# Side-chain chemistry at the interface between an antibody Fv and a MoaD/ThiS family protein

The target was a MoaD/ThiS family protein from *Nonomuraea*. The site posed a mixed chemical problem. A greasy strand surface, with a tryptophan and two leucines, lay beside a proline-rich tail, a glycine-threonine-proline turn and a cluster of arginines. A binder therefore had to bury nonpolar surface while still satisfying exposed backbone groups and positive charge. Structures and binding changes alike were computed by a model; neither was observed in an experiment.

Target sequence: MATGKIRYWAAAKEAAGVAEEPFDALTLGELMTKITQNRTELARVVRRCSFLVDGTPVGRRPHDEVILGDGVTVEVLPPFAGG

Starting Fv, heavy then light chain: VH: EVQLVESGGGLVQPDGSLRLSCAVSGYTIGDGYLNNWIRQTPGKGLEWVASVLFDEFKKYNPSVKGRITISRDGSKNTFYLQMNSLRAEDTAVYYCAKIDLLDDVFGIDVWGQGTLVTVSS VL: DIQLTQSPSSLSASVGDRVTITCRASKSLNVNNVNNLNWYQQKPGRAPKLLIYAASNLQSGVPSRFSGSGSGTDFTLTISSLQPEDFATYYCQQPNLSGATFGQGTKVEIK

Backbone model:
């Protein structure tokens, strides 16, 4: 069971309602499912976001293939800053 | 075509200040592109200085933190490097550079031509 | 802070030679089966040019005589048959957004 912290920036922060929160997920795909559950606006925003896992961009990799280690920080970066 | 053009380099006295500009065309600052300053000296080679994605997302090399700030102006599609308390070791060619955070290429695919900053001894 | 050490610091070679340059990282650059190490070429008076990304991927427009290999902490740039335009300085880089770093460079000179 991997535990980490997800950090939201700009429009993603507005949609999440928090700047950061702890999470429990083994892959980025699982994490995306958990954070968007019952969060319609966040689900919409994250589809356009890029992601960092401990400072390394995920790029176009399938999220289910991105393994999240213990104590990882995931950053959610929308394509443009909220205003 | 993506282009980055540096300006603002020159001769400056120790403990002085200088502001470098990078004018961007071919993409919009804030569109998921990380905007970077990289500097180079004959003795130290290439060194990352600072990066900005948007106003709240800025990263600095520890060696320059507290003296150098990066900023952007989306209305001018330009980002800046404000350098204060300059030292001889800050003498370098300063490049601006772009990284696309959504691309398969996690690397600097476009560089400016550089602007020279000389801190007189 | 991840340090990158290149070897050799310089070399002399002839056109047609096979040239090998190494880069060693102070910690593994493998993140989710991607080795985040880039190679750049720089000619005097010019900005660096990206050759190889993610250890082994050839950037668009780069001749196929260039190749990259390696994983974890040990990486190699190879030029299979050196051409006159390949005399330059080569840098490895790890691009992590917490603090990108470059190797000290390897100068390839004509013999």
């Amino acid at each position: 069971m991997a535990t980490g912290k997800i950090r939201y920036w700009a429009a993603a922060k507005e949609a999440a309602g928090v700047a950061e929160e702890p999470f429990d997920a083994l892959t980025l795909g699982e994490l995306m499912t958990k954070i968007t559950q019952n969060r319609t606006e966040l689900a919409r925003v994250v589809r356009r976001c890029s992601f960092l896992v401990d400072g390394t961009p995920v790029g176009r990799r399938p999220h289910d293939e991105v393994i999240l280690g213990d104590g990882v920080t995931v950053e959610v970066l929308p394509p443009f800053a909220g205003g | 075509e993506v282009q980055l053009v540096e300006s603002g380099g020159g001769l400056v006295q120790p403990d002085g200040s200088l502001r470098l500009s990078c004018a961007v065309s071919g993409y919009t600052i804030g569109d998921g592109y990380l905007n970077n300053w990289i500097r180079q000296t004959p003795g130290k080679g290439l060194e990352w200085v600072a990066s900005v994605l948007f106003d709240e997302f800025k990263k600095y090399n520890p060696s320059v933190k507290g003296r150098i700030t990066i900023s952007r102006d989306g209305s001018k599609n330009t980002f800046y490097l404000q350098m204060n308390s300059l030292r001889a070791e800050d003498t370098a060619v300063y490049y601006c550079a772009k990284i696309d955070l959504l691309d398969d290429v996690f690397g600097i695919d476009v560089w400016g031509q550089g602007t020279l900053v000389t801190v007189s001894s | 802070d991840i340090q990158l050490t290149q070897s050799p610091s310089s070399l002399s070679a002839s056109v047609g030679d096979r040239v090998t340059i190494t880069c060693r990282a102070s910690k593994s650059l493998n993140v989710n089966n991607v080795n985040n190490l880039n190679w750049y070429q720089q000619k005097p008076g010019r900005a660096p040019k990206l050759l190889i990304y993610a250890a082994s991927n050839l950037q668009s427009g780069v001749p196929s005589r260039f190749s990259g290999s390696g994983s974890g902490t040990d990486f190699t740039l190879t030029i299979s048959s050196l051409q006159p335009e390949d005399f330059a300085t080569y840098y490895c880089q790890q691009p992590n957004l917490s603090g990108a770093t470059f190797g000290q460079g390897t100068k390839v000179e004509i013999k």

Binder residues carry the prefix H: or L: and are numbered sequentially along each chain; residues without a prefix belong to the target. Each mutant was compared with the reference, the best design so far.

## 1. Mutant H:L102G, L:S98N

H:Leu102, in CDR-H3, lay against Ser50, and its backbone hydrogen-bonded to Arg60. L:Ser98, in CDR-L3, only grazed Gly55. Carrying both replacements, the binder was predicted to bind better than the reference, and it became the new reference. H:Gly102 kept only marginal contact with Ser50, Gly59 and Arg60, and L:Asn98 lightly touched Asp54 and Gly55. These contacts do not explain the gain, though leucine may have suited such polar surroundings poorly.

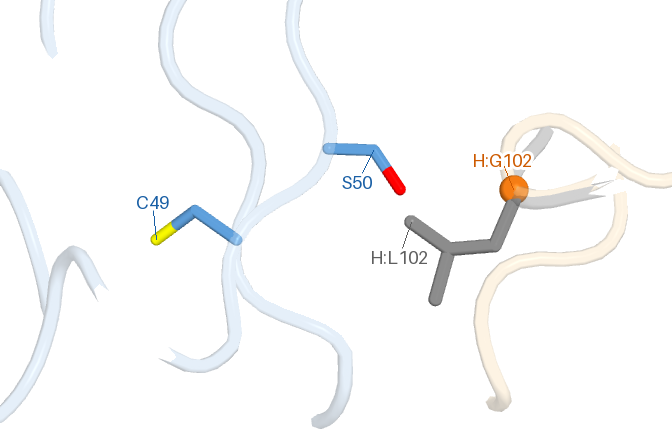
Close-up of H:L102G near Cys49 and Ser50, with the old side chain gray, the new one orange and target residues blue. The close-ups each come from a single predicted structure, whose polar contacts are dashed; the text goes by what most predictions agree on, which may be fewer bonds.

## 2. Mutant H:G32H, H:F106L

H:Gly32, in CDR-H1, sat lightly by Pro79; H:Phe106, in CDR-H3, packed against Thr56 and Pro57. In the event of this pair, affinity for the target would probably decrease, so the reference stayed. H:His32 gained packing on Cys49, Ser50 and Pro79 and a hydrogen bond to Ser50, but H:Leu106 kept only Pro57. Loss of the broad aromatic ring may have outweighed the gains, though the pair was not separated.

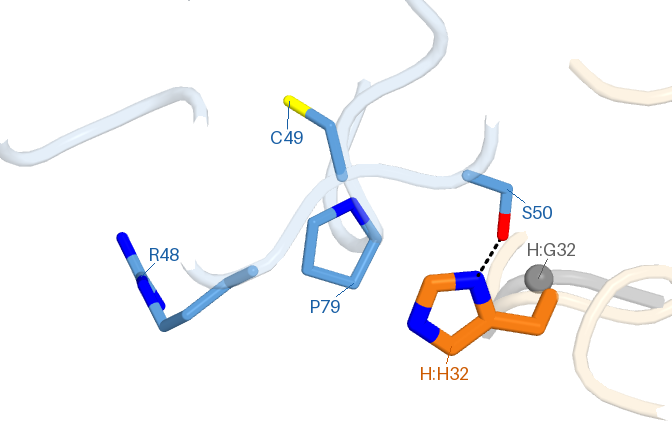
Close-up of H:G32H with Arg48, Cys49, Ser50 and Pro79.

## 3. Mutant H:Y33D, L:V31I

H:Tyr33, in CDR-H1, had no steady target contact, while L:Val31, in CDR-L1, brushed Thr56 and Arg61. The double mutant was predicted to show weaker binding than the reference, which was retained. L:Ile31 settled against Thr56, whereas H:Asp33 still touched nothing steadily. The direct contacts do not account for the loss; exchanging an aromatic residue for a charged one may have disturbed the loop.

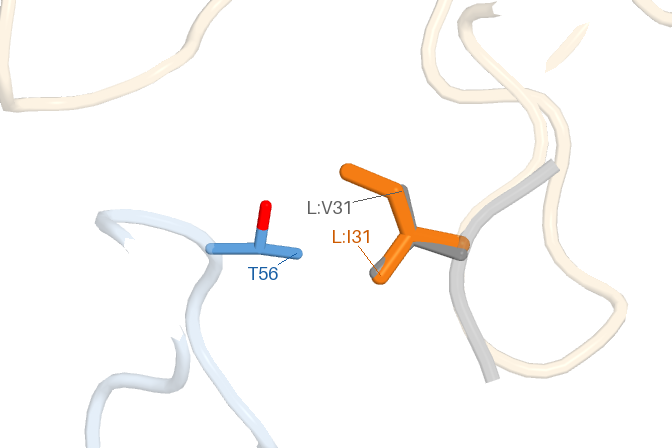
Close-up of L:V31I beside Thr56.

## 4. Mutant H:D31I, L:N96L

H:Asp31, in CDR-H1, lightly met Pro79 and Phe80. L:Asn96, in CDR-L3, hydrogen-bonded to the Asp54 backbone and to Thr56, and packed on Gly55. With both replacements, the binder was predicted to bind worse than the reference, which did not change. H:Ile31 gained packing on Phe80, but L:Leu96 merely skimmed Gly55 and Thr56. Leucine's side chain cannot hydrogen-bond, a plausible contributor to the loss.

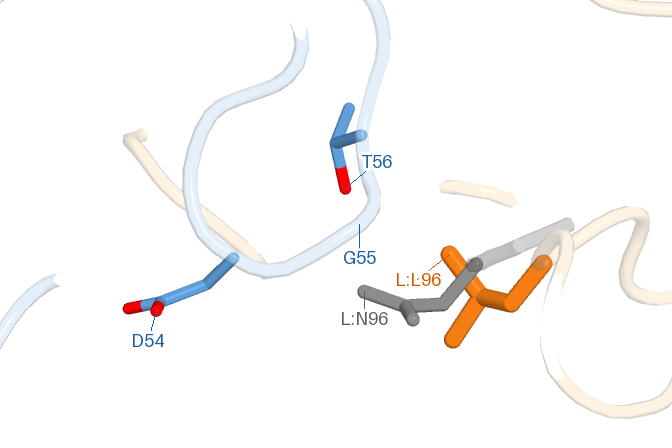
Close-up of L:N96L with Asp54, Gly55 and Thr56.

## 5. Mutant H:F106L, L:N98L

H:Phe106 again covered Thr56 and Pro57, and L:Asn98 made slight contact with Asp54 and Gly55. In the event of these replacements, affinity would probably drop sharply; the reference stood. H:Leu106 scarcely reached Pro57, while L:Leu98 packed on Gly55. The smaller, non-aromatic side chain at 106 probably covered the turn less well, but L:N98L may also have contributed.

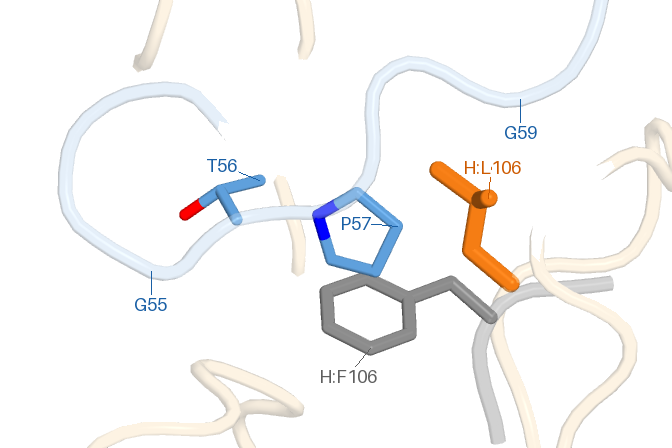
Close-up of H:F106L with Gly55, Thr56, Pro57 and Gly59.

## 6. Mutant H:K59R, H:I99M, L:L97V

H:Lys59, in CDR-H2, formed a salt bridge with Glu75. H:Ile99, in CDR-H3, had no steady contact. L:Leu97, in CDR-L3, packed on Leu52 and Gly55 and paired with Gly55 through its backbone. This triple mutant was predicted to show stronger binding than the reference, and all three replacements were carried forward. H:Arg59 kept the salt bridge despite lying near the like charge of Arg7, H:Met99 stayed without steady contact, and L:Val97 preserved every contact of the leucine. The contacts therefore leave the gain unexplained and unassigned.

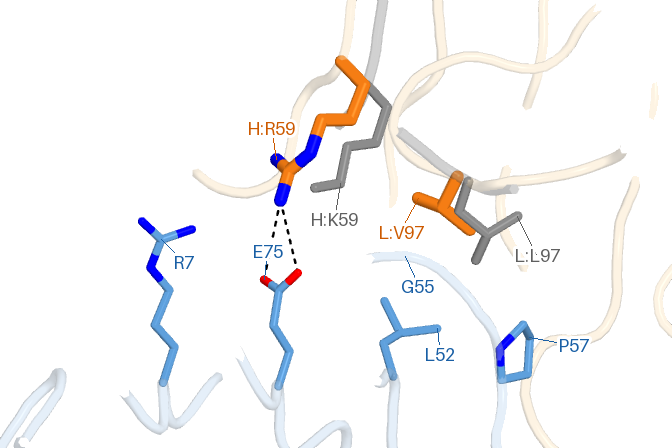
Close-up of L:L97V and H:K59R with Arg7, Leu52, Gly55, Pro57 and Glu75.

## 7. Mutant L:V97L, L:A100M

The first replacement restored leucine where L:Val97 packed on Leu52 and Gly55 and made its backbone pairing. L:Ala100, also in CDR-L3, had no steady contact. With both in place, the binder was predicted to bind worse than the reference, which was kept. L:Leu97 retained Leu52 and the backbone pairing but leaned on Pro57 instead of Gly55; L:Met100 found no steady partner. The bulkier leucine may have fitted the turn less neatly, although L:A100M clouds that reading.

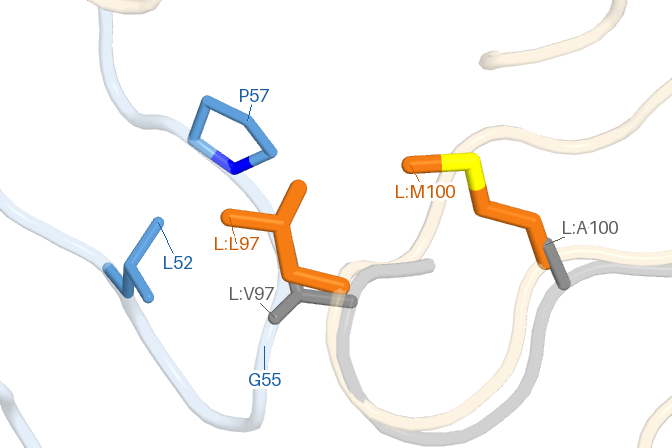
Close-up of L:V97L and L:A100M with Leu52, Gly55 and Pro57.

## 8. Mutant H:G102V, L:N96T, L:V97L

H:Gly102 lay lightly by Ser50. L:Asn96 held the Asp54 backbone and Thr56, and L:Val97 kept its packing and pairing at Gly55. In the event of this triple replacement, affinity would probably fall far, so the reference remained. L:Thr96 only grazed Gly55, L:Leu97 lost its backbone pairing, and H:Val102 made just slight contacts. Threonine's shorter side chain may not have replaced asparagine's hydrogen bonds, but the three effects cannot be separated.

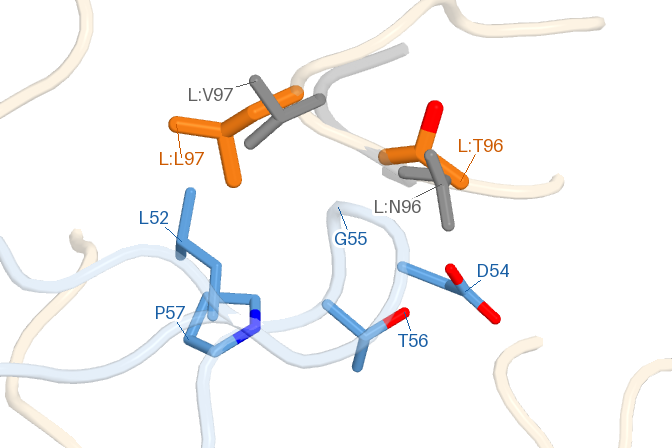
Close-up of L:V97L and L:N96T with Leu52, Asp54, Gly55, Thr56 and Pro57.

## 9. Mutant H:D103T, L:N36M

H:Asp103, in CDR-H3, formed a salt bridge with Arg60; L:Asn36, in CDR-L1, just touched Thr56. The double mutant was predicted to show stronger binding than the reference, and it took over that role. H:Thr103 gave up the salt bridge for faint contact with Gly59 and Arg60, while L:Met36 packed on Thr56. Methionine's larger nonpolar surface may have helped, but neither replacement was tested alone.

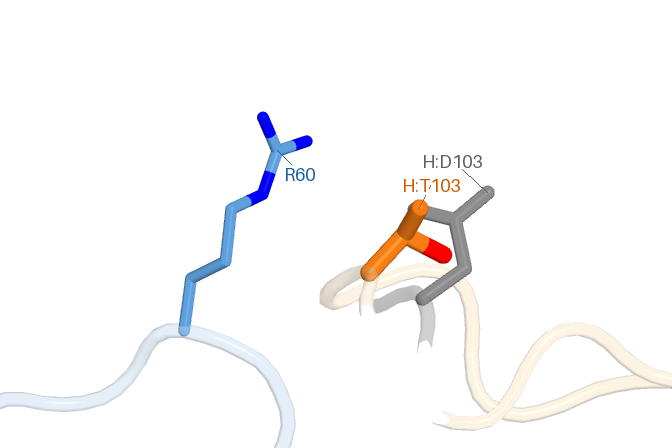
Close-up of H:D103T beside Arg60.

## 10. Mutant H:F54Y, H:F57Y

Both phenylalanines sat in CDR-H2. H:Phe54 packed on Trp9, Ala10, Leu77 and Pro78; H:Phe57 covered Trp9, Leu52 and Leu77. Carrying both tyrosines, the binder was predicted to bind about like the reference, which was left unchanged. H:Tyr54 added a hydrogen bond to the Pro78 backbone, and H:Tyr57 exchanged Leu52 for Glu75. Retained aromatic surface probably explains the tolerance.

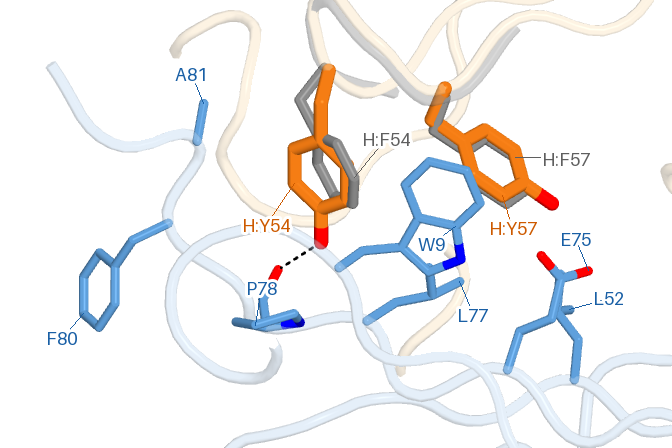
Close-up of H:F54Y and H:F57Y with Trp9, Leu52, Glu75, Leu77, Pro78, Phe80 and Ala81.

## 11. Mutant H:G32H, L:V31I

H:Gly32 still sat lightly by Pro79, and L:Val31 now packed on Thr56. In the event of these replacements, affinity would probably stay about the same; the reference was not replaced. H:His32 hydrogen-bonded to Ser50 and the Arg48 backbone, but the backbone pairing of H:Gly30 with Ala81 disappeared. L:Ile31 kept Thr56. New polar contacts may simply have offset the lost pairing.

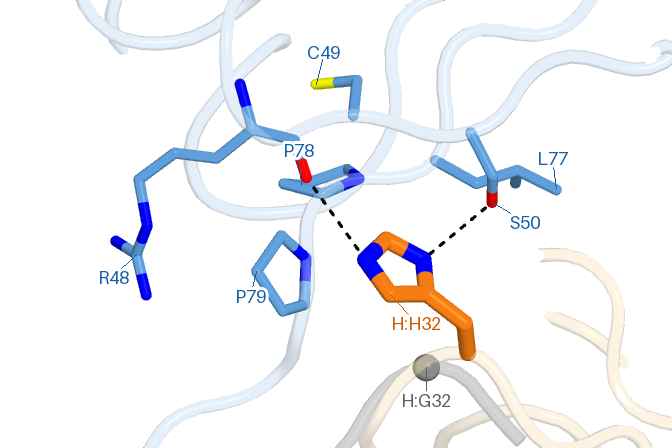
Close-up of H:G32H with Arg48, Cys49, Ser50, Leu77, Pro78 and Pro79.

## 12. Mutant H:L101Y, L:N96D

H:Leu101, in CDR-H3, packed on Pro57; L:Asn96 hydrogen-bonded to the Asp54 backbone and packed on Gly55. The double mutant was predicted to show far weaker binding than the reference, which held its place. H:Tyr101 reached Ser50, Pro57 and Leu77, yet L:Asp96 only brushed Asp54 and Gly55. A negative charge beside Asp54 was probably unfavorable, though the tyrosine's share is unknown.

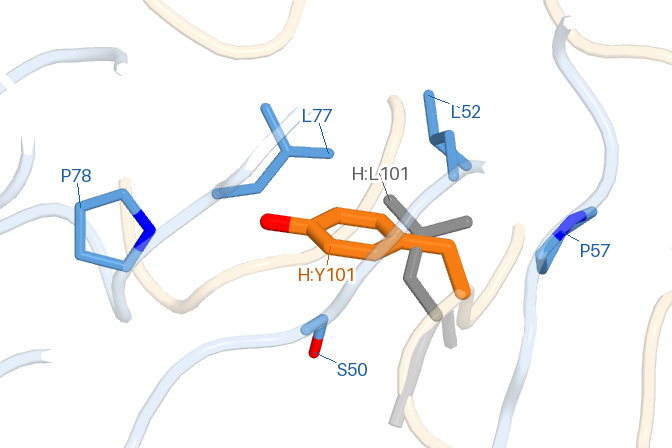
Close-up of H:L101Y with Ser50, Leu52, Pro57, Leu77 and Pro78.

## 13. Mutant H:G30D, H:G32H, H:K58T

H:Gly30, in CDR-H1, paired with Ala81 through its backbone, H:Gly32 lay near Pro79, and H:Lys58, in CDR-H2, had no steady contact. With all three replaced, the binder was predicted to bind much like the reference, which was retained. H:Asp30 shifted the backbone pairing to Phe80, H:His32 hydrogen-bonded to Ser50 and to the Arg48 and Leu77 backbones, and H:Thr58 stayed without steady contact. The added polar contacts brought no predicted net benefit.

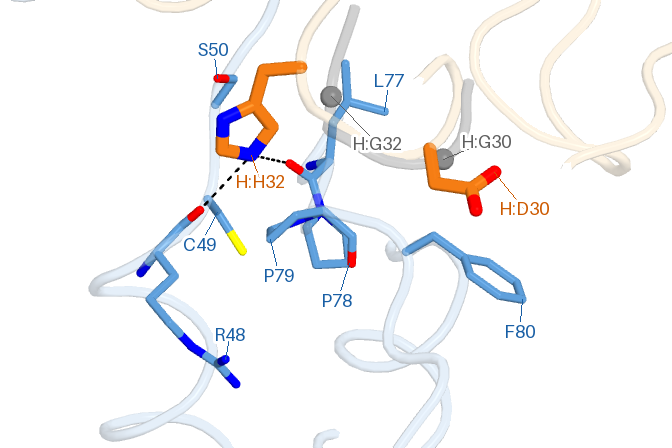
Close-up of H:G32H and H:G30D with Arg48, Cys49, Ser50, Leu77, Pro78, Pro79 and Phe80.

## 14. Mutant H:F57L, H:L101I, L:N32S

H:Phe57 covered Trp9, Leu52 and Leu77, and H:Leu101 lay on Pro57. L:Asn32, in CDR-L1, packed on Val66 and Ile67 and hydrogen-bonded to the Ile67 backbone. In the event of this combination, affinity would probably decrease, and the reference stayed. H:Leu57 kept only Trp9, H:Ile101 moved to Ser50 and Leu77, and L:Ser32 kept the hydrogen bond without the packing. Smaller side chains at H:57 and L:32 probably buried less surface, but no single cause was isolated.

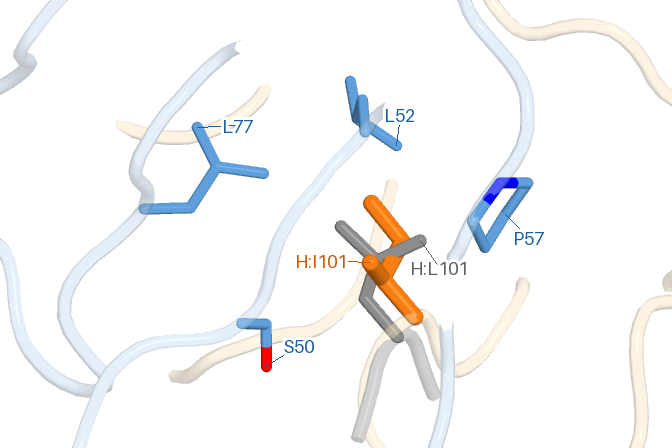
Close-up of H:L101I with Ser50, Leu52, Pro57 and Leu77.

## 15. Mutant H:D31E, H:D104N

H:Asp31 lightly touched Pro79. H:Asp104, in CDR-H3, packed on Arg60 and hydrogen-bonded to its backbone. The double mutant was predicted to show binding on par with the reference, which was not displaced. H:Glu31 had no steady contact, while H:Asn104 kept both interactions with Arg60 and added a hydrogen bond to the Arg61 backbone. Asparagine's polarity probably sufficed here without the negative charge.

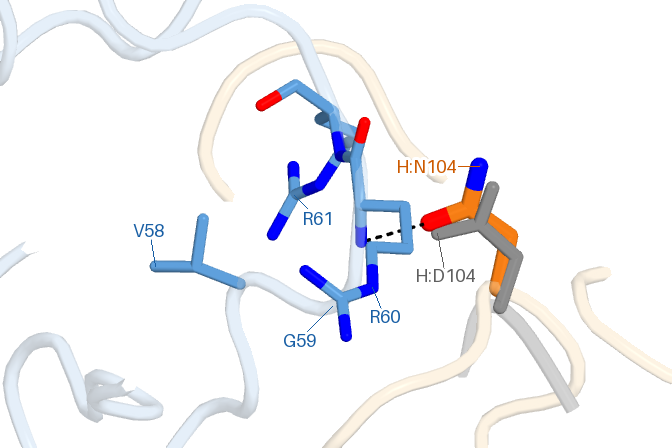
Close-up of H:D104N with Val58, Gly59, Arg60 and Arg61.

## 16. Mutant H:L101R, H:T103D, L:N98S

H:Leu101 packed on Pro57, H:Thr103 grazed Gly59 and Arg60, and L:Asn98 lay lightly by Asp54 and Gly55. Carrying these replacements, the binder was predicted to bind far worse than the reference, which was kept. H:Arg101 hydrogen-bonded to Ser50 and to the Leu77 and Pro78 backbones, H:Asp103 regained a salt bridge with Arg60, and L:Ser98 lost steady contact. A charged side chain may have suited the nonpolar position 101 poorly, despite its many new contacts.

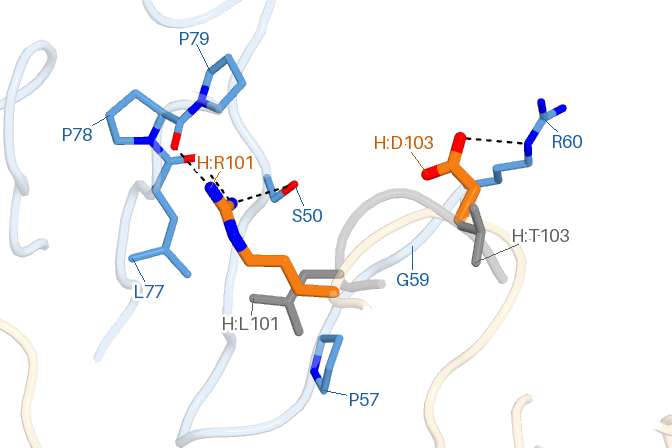
Close-up of H:L101R and H:T103D with Ser50, Pro57, Gly59, Arg60, Leu77, Pro78 and Pro79.

## 17. Mutant H:G30A, H:F54Q, H:E56D

H:Gly30 paired with the Ala81 backbone, H:Phe54 covered Trp9, Ala10, Leu77 and Pro78, and H:Glu56, in CDR-H2, packed on Trp9. In the event of this triple replacement, affinity would probably hold about level, so the reference remained. H:Ala30 lost the pairing, H:Gln54 kept only Ala10, and H:Asp56 scarcely met Trp9. The lost contacts do not explain this tolerance.

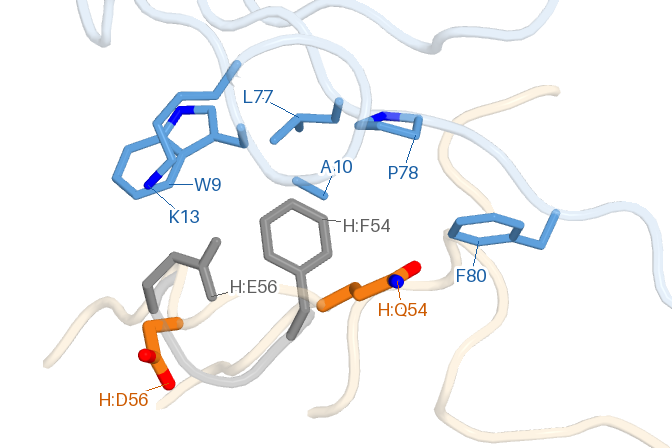
Close-up of H:F54Q and H:E56D with Trp9, Ala10, Lys13, Leu77, Pro78 and Phe80.

## 18. Mutant H:G102K, H:F106L

H:Gly102 lightly touched Ser50 and Arg60; H:Phe106 now packed on Pro57, Val58 and Gly59. The double mutant was predicted to show weaker binding than the reference, which stood unchanged. H:Lys102 made only the same faint contacts, and H:Leu106 kept Pro57 alone. Reduced coverage by leucine probably mattered, while a positive charge near Arg60 may also have been unwelcome.

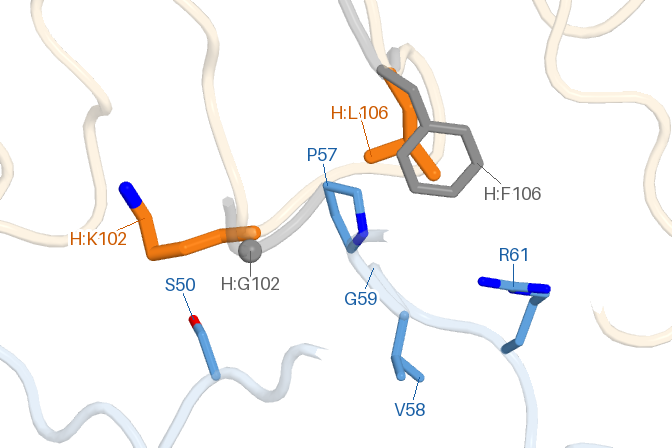
Close-up of H:F106L and H:G102K with Ser50, Pro57, Val58, Gly59 and Arg61.

## Final design

The best design was the mutant from section 9. It combined H:K59R, H:I99M, H:L102G, H:D103T, L:N36M, L:L97V and L:S98N, and its predicted binding was far stronger than that of the starting Fv.

Final Fv, heavy then light chain: VH: EVQLVESGGGLVQPDGSLRLSCAVSGYTIGDGYLNNWIRQTPGKGLEWVASVLFDEFKRYNPSVKGRITISRDGSKNTFYLQMNSLRAEDTAVYYCAKMDLGTDVFGIDVWGQGTLVTVSS VL: DIQLTQSPSSLSASVGDRVTITCRASKSLNVNNVNMLNWYQQKPGRAPKLLIYAASNLQSGVPSRFSGSGSGTDFTLTISSLQPEDFATYYCQQPNVNGATFGQGTKVEIK

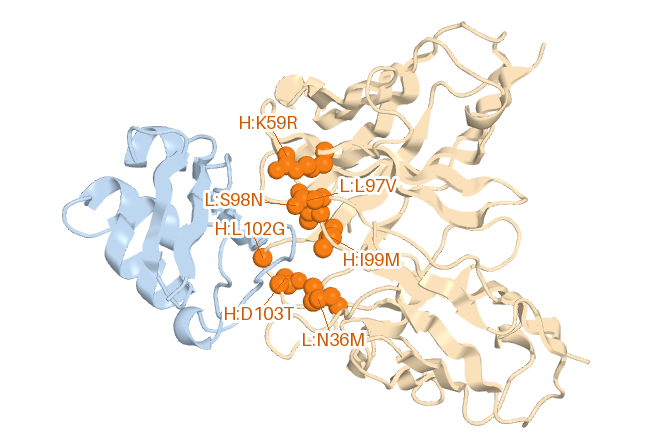
The whole final complex, with the target pale blue, the binder pale orange and side chains that differ from the start shown as orange spheres.

## What this target wants from a binder

The predictions favor an aromatic residue at H:106 over the Pro57 turn: leucine there accompanied a loss in three different pairings. They also favor asparagine at L:96, where leucine, threonine and aspartate all lost the hydrogen bond to the Asp54 backbone and appeared in mutants that scored as predicted losses. Leucine at H:101 is the safer choice, since tyrosine, isoleucine and arginine each came with losses. Other replacements were present every time, so these remain strong suspicions rather than isolated effects.

At L:97, compact valine is favored over leucine, and at H:102 glycine over leucine, valine or lysine, again with shared credit. A positive residue at H:59 can pair with Glu75, and a nonpolar side chain at L:36 can cover Thr56. On the Trp9 and Leu77 surface, tyrosine can stand in for phenylalanine at H:54 and H:57; H:54 even tolerated glutamine, whereas leucine at H:57 appeared only in a combination with a predicted loss.

H:30, H:32 and H:104 look permissive, so new polar contacts there promise little by themselves. The main things to avoid are shrinking H:106, removing the amide at L:96 and placing charge at H:101. Nor should contacts simply be counted: an added salt bridge to Arg60 did not rescue one mutant, and losing one did not prevent a predicted gain in another.